A nanobody against a GyrI-like domain

The surface this nanobody covers, on a GyrI-like domain-containing protein from Methanocrinis, consists of one face of a helix, the neighbouring strands and the loops around them. Every structure and every effect on binding described here is computed, not measured.

The target sequence: MSQYEIKIKNVPALRVASLWGKGLPFAVTVPEAYEELAAWMAKKSIPLPSGSPMGLALYYDDPASVPPEEVRFKVAMPVAAETPE

The starting nanobody: QVQLQESGGGTVQPGGSLKLSCSAAPEISLNLESMGWFRQAPGQEREFVAGITWDSGRAYYADSVKGRFTISRDNAMNAVYLQMNSVKAEDTAVYYCAALKPVYVPGERISLFYWGQGTQVTVSS

Computed backbone of the complex, before any changes:
């Protein structure tokens, strides 16, 4: 952290495909949720974003305050702006 | 730009051994949360194989590989390894490396997710 320059930026809004997931350890549960999301996008013929990283995870619970199996998160991937719901 | 690079795939006989490697690019190897391996056999969905938390080194395994595969990491080399022993025909798959990297945003808990391009492992006599 101390090696990084911190900036505040305005970024464009992104259209994303997203999926709720839950549970620890994140080393397992987050990538499994991404696999489910990617499979859904493939079935809908929605192209995956080019480049890296492939997406985001957003964490909604403090793991110390919630039972491990109930820790909530969301996984998200960018999609084209014109992608239907 | 390649963020995760897998290597070590190939053909191995049943009962044999093979070691897979995955190197993380320097820009993502700082402050990793976890890395792991997933695999996809023909006609199947991708499945979890093994994962490792980066700071503690605690490993997690799918039941189908427990006792046969070992995941390990080398912080100095920014790499994760999968030692595959006693391999079976059902281990034939493309093996993908994955990484989860926290991003510091005040007031938010966010991570970036990366997958590699995969390396083929074929178990055949």
């Amino acid at each position: 952290m101390s090696q990084y320059e911190i900036k505040i930026k305005n970024v464009p809004a992104l259209r994303v495909a997203s999926l709720w997931g839950k549970g620890l350890p994140f080393a397992v549960t987050v990538p499994e949720a991404y696999e489910e999301l990617a499979a859904w996008m493939a079935k809908k013929s929605i192209p995956l974003p080019s480049g890296s990283p492939m997406g985001l995870a957003l964490y909604y619970d403090d793991p110390a305050s919630v039972p491990p199996e109930e820790v909530r998160f969301k996984v998200a991937m960018p999609v084209a702006a014109e992608t239907p719901e | 730009q390649v963020q995760l690079q897998e290597s070590g795939g190939g053909t191995v006989q049943p009962g044999g051994s093979l070691k897979l490697s995955c190197s993380a690019a320097p820009e993502i190897s700082l402050n990793l949360e976890s890395m792991g391996w997933f695999r996809q056999a023909p006609g199947q969905e991708r499945e979890f194989v093994a994962g490792i938390t980066w700071d503690s080194g605690r490993a997690y395994y799918a039941d189908s590989v427990k006792g046969r595969f070992t995941i390990s990491r080398d912080n100095a080399m920014n790499a994760v390894y999968l030692q595959m022993n006693s391999v079976k025909a059902e281990d034939t798959a493309v093996y993908y490396c994955a990484a989860l990297k926290p991003v510091y945003v005040p007031g938010e808990r966010i991570s970036l997710f990366y997958w590699g391009q995969g390396t083929q492992v074929t178990v055949s006599s």

Numbering runs sequentially along each chain, not by an antibody scheme. The binder's CDR3 loop lies along the target's strand residues G55 to Y59, while CDR1, CDR2 and the framework meet the loop around A27 and the helix. Substitutions are always in the binder, and each mutant is compared with the parent sequence, the best design so far.

1. What does L30→T/L100→Y/I110→F/S111→A do? L30 rests on target Y4, L100 on target V30, and I110 grazes the strand, where S111 hydrogen-bonds to target A57 and Y59. The mutant is predicted to be strongly deleterious, with no reliable bound structure. Losing the serine hydroxyl or crowding in aromatic rings could each be responsible.

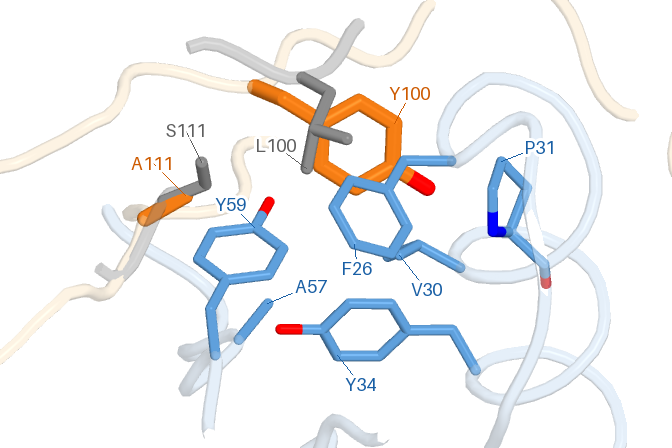
S111→A and L100→Y near target V30, A57 and Y59, with old side chains gray, new ones orange and the target blue. Each close-up shows one of several predicted models, with close polar atoms joined by dashes; only those that persist from model to model count as bonds in the text.

2. How does L100→T/K101→W/F113→V fare? L100 touches target V30, K101 has no stable partner, and F113 lies against target P31 and Y34 while bonding through its backbone to M54 and G55. Predicted binding is greatly reduced, and the complex is uncertain. Smaller side chains may leave the helix poorly covered.

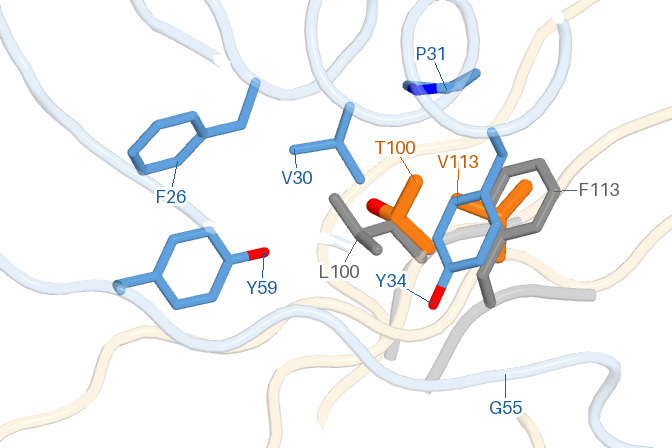
F113→V and L100→T overlaid on the parent's pose, near target V30, P31 and Y34.

3. What about S34→F/Y60→I/L100→M/R109→V? The old residues meet the target at A27, at P25 and V28, at V30, and at Y59, respectively. This mutant ranks far worse and has no trustworthy placement. With so much of the interface altered at once, no single cause stands out.

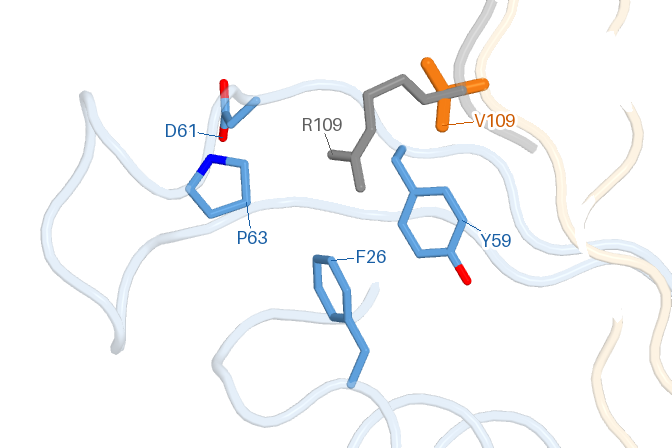
R109→V beside target F26, Y59 and P63.

4. Where does S34→V/L100→K/I110→L/F113→L lead? S34 touches target A27, I110 brushes the strand, and L100 and F113 cover the start of the target helix. It is predicted to be very harmful, leaving no dependable pose. A charge beside target V30, or the missing ring at 113, may be the cost.

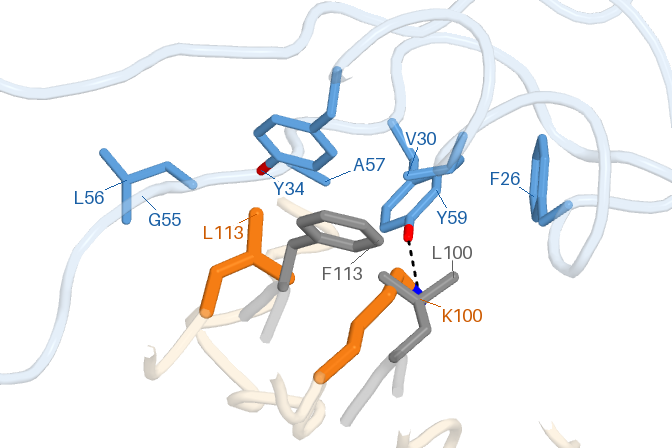
F113→L and L100→K near target V30, Y34 and G55.

5. Does F113→Y, a single added hydroxyl on the ring against target P31 and Y34, matter? It is predicted to be beneficial and enters the parent sequence. Tyrosine keeps that packing and the backbone bond to target G55. Binder I110 gains contact with target L58, while the framework loses some contact with the helix. The hydroxyl shows no hydrogen bond to the target, so the contacts leave the gain unexplained.

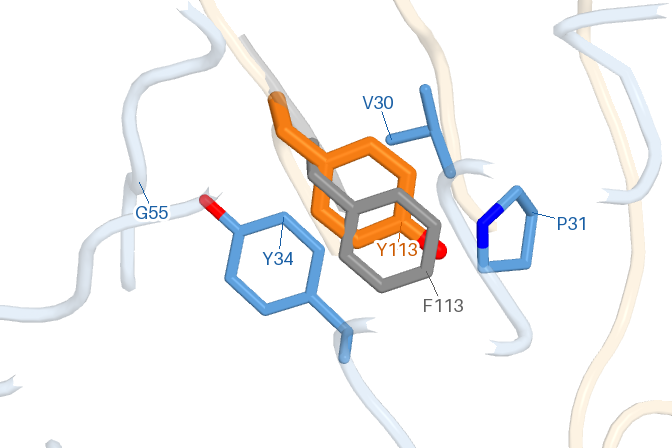
F113→Y beside target P31, Y34 and G55.

6. What follows from L100→Q/E108→K/I110→K? L100 sits on target V30, E108 has no regular partner, and I110 leans on target L58. The mutant ranks worse and is dropped. Q100 keeps V30 and hydrogen-bonds to target Y59 and the F26 backbone, and K110 still reaches L58, but binder E33 leaves target F26. New hydrogen bonds evidently do not guarantee a better prediction.

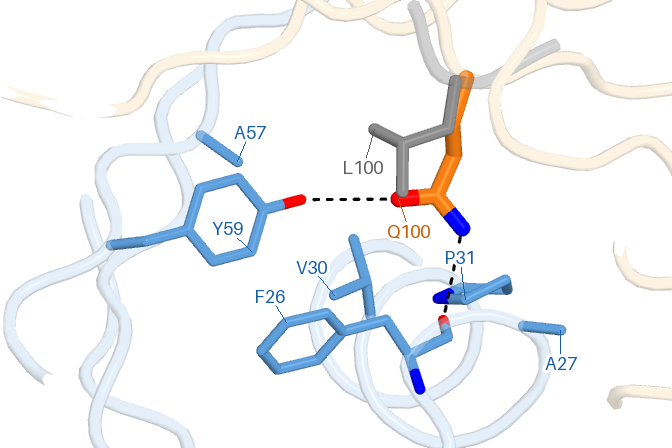
L100→Q near target F26, V30 and Y59.

7. And E33→Q/L100→Q/E108→K? E33 lies against target F26, L100 against V30, and E108 is free. Predicted binding is improved, and this becomes the parent sequence. Q33 hydrogen-bonds to target Y59, Q100 bonds to the F26 backbone while still touching V30, and K108 finds no lasting partner. Compared with the previous mutant, the difference lies in gaining Q33, retaining I110, or both. A neutral amide may suit these aromatic surroundings better than a carboxylate.

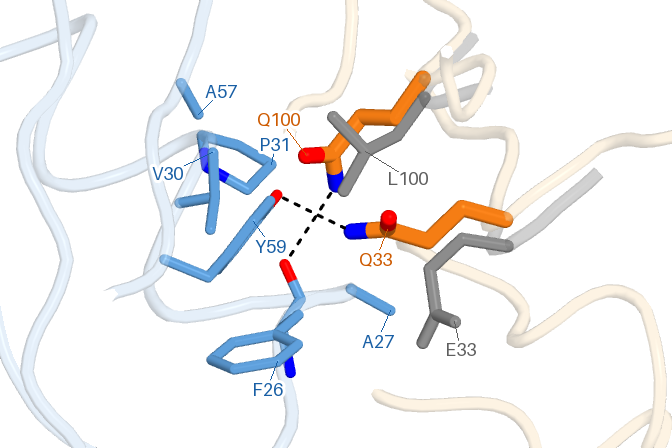
L100→Q and E33→Q near target F26, V30 and Y59.

8. What is the effect of Y60→S, where the binder's CDR2 tyrosine covers target P25, A27 and V28? It is predicted to impair binding severely. Serine only skims P25 and V28. Since this is the sole substitution, the likely lesson is that this nonpolar loop needs a broad side chain over it.

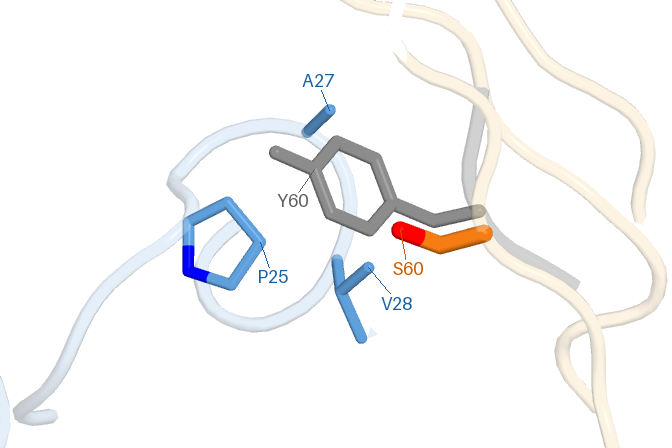
Binder Y60→S beside target P25, A27 and V28.

9. What comes of P102→D/K108→I/I110→K/Y114→F? P102 and K108 have no persistent contacts, I110 now only grazes the strand, and Y114 rests on target S52 and P53. The set is predicted to be helpful and is carried forward. I108 packs against target L58, Y59 and Y60, K110 lies along L56 and L58, F114 keeps the tyrosine's partners, and D102 stays free. Wider nonpolar coverage of the strand, including by lysine's long carbon chain, plausibly outweighs a lost bond from binder R109 to the target D61 backbone.

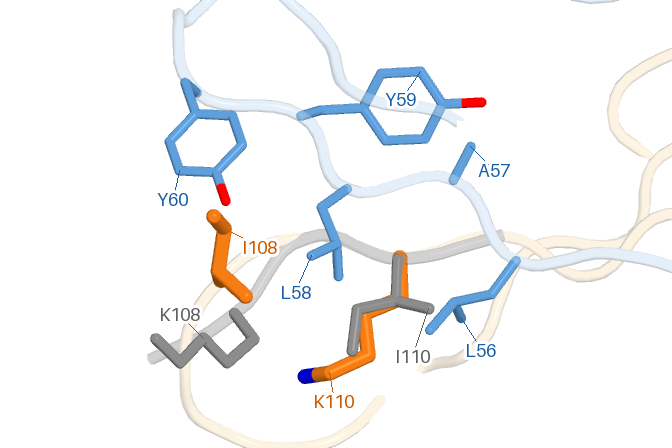
I110→K and K108→I along target L56, L58, Y59 and Y60.

10. How does F114→T, at the ring resting on target S52 and P53, turn out? It ranks far worse, with no convincing complex. Tyrosine and phenylalanine both serve here, which suggests that a flat ring against proline matters and threonine is too small to replace it.

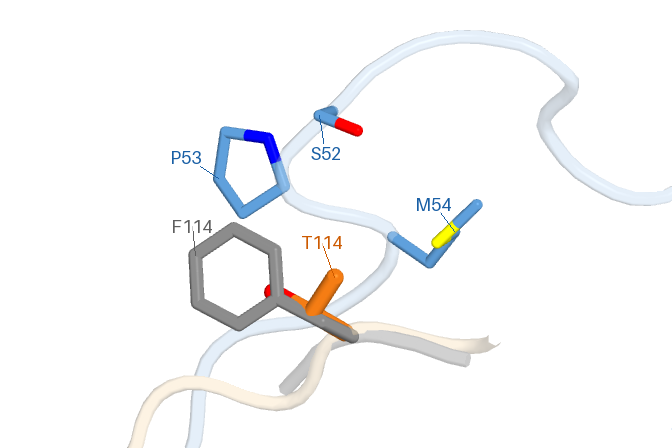
F114→T overlaid on the parent's pose, near target S52, P53 and M54.

11. What happens with T53→I/Y60→W/S111→Y? Binder T53 brushes target A27, binder Y60 covers the same loop, and S111 bonds to the target strand. The mutant is predicted to be highly deleterious, and its placement is unresolved. All three side chains grow, so crowding is a reasonable guess.

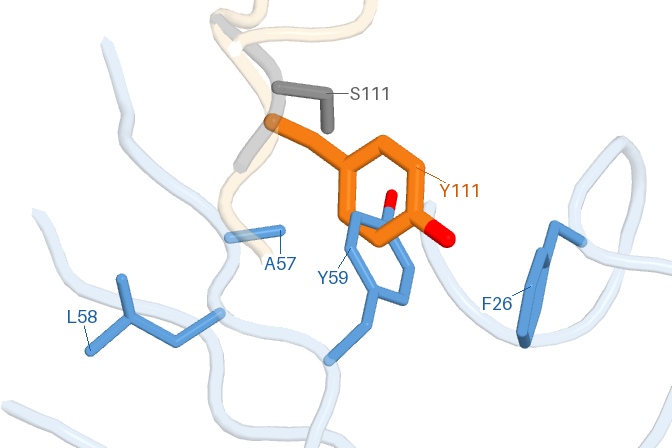
S111→Y overlaid on the parent's pose, near target F26, A57 and Y59.

12. What of L30→K/I52→L/R109→Y/S111→W? L30 now lacks a steady partner, I52 grazes target A27, and R109 and S111 pair their backbones with target Y59 and A57. Predicted binding is sharply reduced, without a credible pose. Bulky rings might disrupt that pairing, although neither is tested alone.

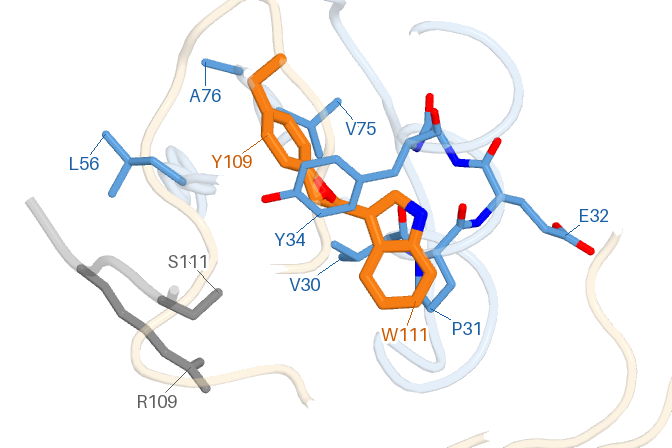
S111→W and R109→Y overlaid on the parent's pose, with target V30, Y34 and L56 among the residues drawn.

13. How does Y60→I/Q100→W/Y113→W compare? Binder Y60 covers the target's P25 loop, Q100 bonds to target F26, and Y113 lies on target Y34 and G55. It is predicted to be very harmful, and no reliable complex emerges. The tryptophans may overfill the space by the helix, while isoleucine may cover the loop less well.

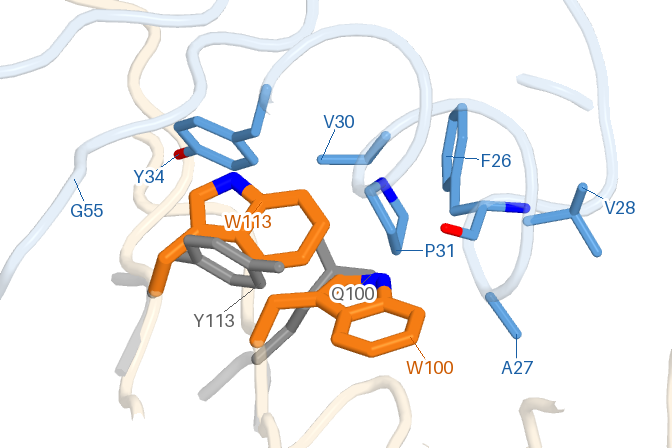
Y113→W and Q100→W overlaid on the parent's pose, near target F26, V30 and Y34.

14. What does P26→Y/L30→F/I52→V/I108→E bring? Binder P26 and L30 make no steady contact, I52 skims target A27, and I108 packs against target L58, Y59 and Y60. The mutant ranks far worse. The first three positions stay about as detached as before, but E108 loses the patch, and binder F114 slips off target S52. Position 108 is the likeliest cause, since neither glutamate nor lysine settles there.

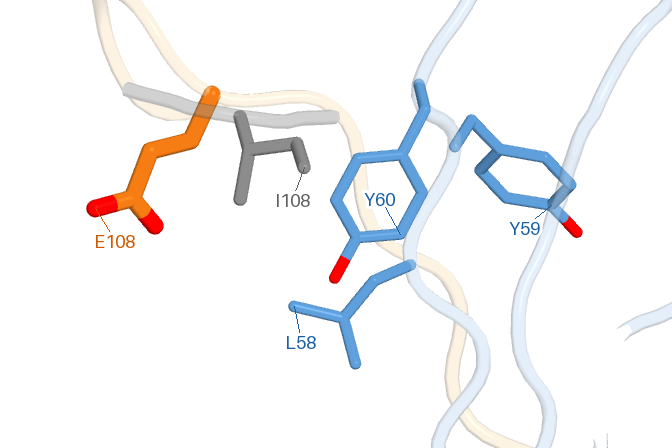
I108→E beside target L58, Y59 and Y60.

15. What does S111→I do by itself? The serine pairs its backbone with target A57 and hydrogen-bonds to Y59. The substitution is predicted to impair binding greatly, leaving the pose undetermined. Isoleucine is bulkier and has no hydroxyl. A need for a small polar residue would also fit the mutants carrying alanine, tyrosine or tryptophan here.

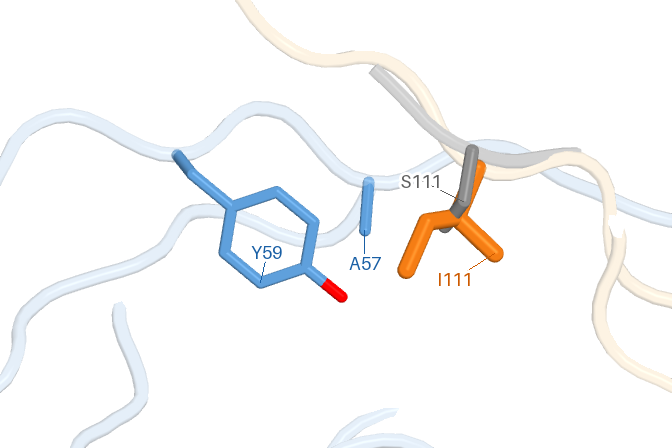
S111→I beside target A57 and Y59.

16. What results from Q100→L/K110→E/Y113→I? Q100 bonds to the target F26 backbone, K110 spans target L56 and L58, and Y113 rests on target Y34 and G55. Predicted binding is much reduced. L100 touches F26 and V30 without the hydrogen bond, and E110 retains only L58. I113 keeps its backbone bonds and adds target V30 and L56, and binder R46 forms a salt bridge with target E35. These gains apparently cannot offset losing the amide, the lysine or the ring.

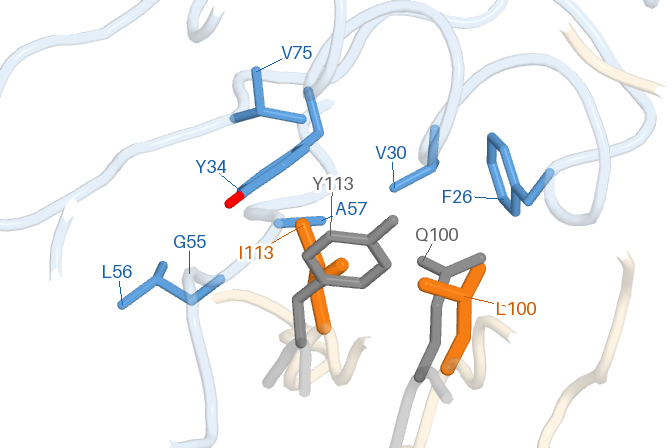
Y113→I and Q100→L near target F26, V30, Y34 and L56.

17. How does I28→A/L30→F/G51→S/R109→H behave? Binder I28 and L30 have no regular partners, G51 grazes target A27, and R109 packs and pairs with target Y59. It ranks far worse and lacks a dependable pose. Every replacement of R109 shares this fate, but always alongside other substitutions, so arginine's importance remains an inference.

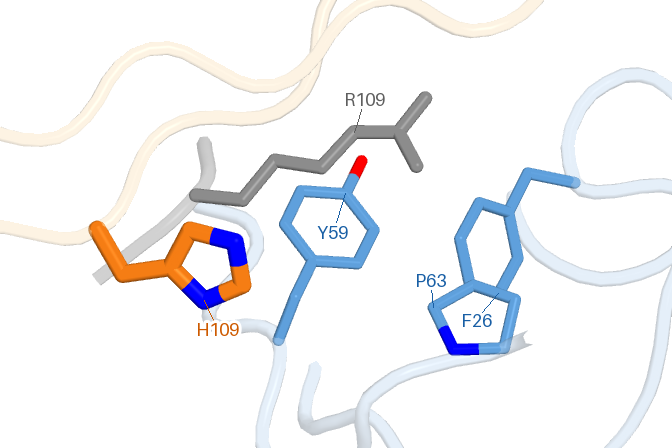
R109→H near target F26, Y59 and P63.

The best design is mutant 9, which carries E33→Q/L100→Q/P102→D/E108→I/I110→K/F113→Y/Y114→F relative to the start. It ranks far better than the starting nanobody, and its interface is predicted with confidence.

Its sequence: QVQLQESGGGTVQPGGSLKLSCSAAPEISLNLQSMGWFRQAPGQEREFVAGITWDSGRAYYADSVKGRFTISRDNAMNAVYLQMNSVKAEDTAVYYCAAQKDVYVPGIRKSLYFWGQGTQVTVSS

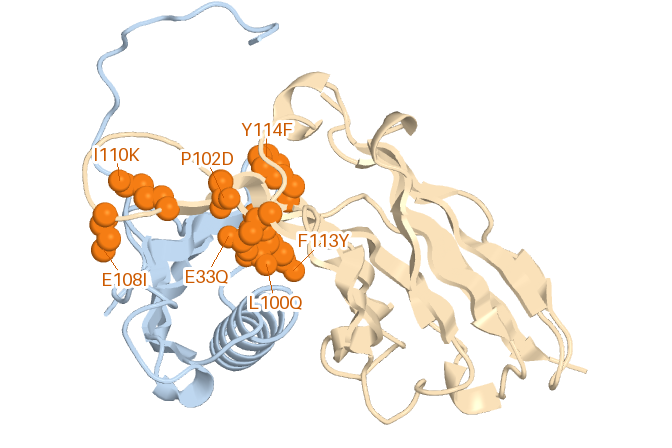
The final complex, with the target pale blue, the binder pale orange and side chains that differ from the start as orange spheres.

What does this target want? The predictions favor a CDR3 whose backbone pairs with target M54, G55, A57 and Y59 through binder positions 113, 111 and 109. The clearest side-chain preferences, from single substitutions, are for small, polar serine at 111, tyrosine at 113 against target Y34, a ring at 114 over target P53, and tyrosine at binder 60 over target P25 to V28. Combined substitutions lend weaker support to glutamines at 33 and 100 near target Y59 and F26, isoleucine at 108 by target L58, and keeping arginine at 109. The predictions argue against bulk at 111, small residues at 60 or 114 and, less certainly, against charge at 108 or giving up the ring at 113.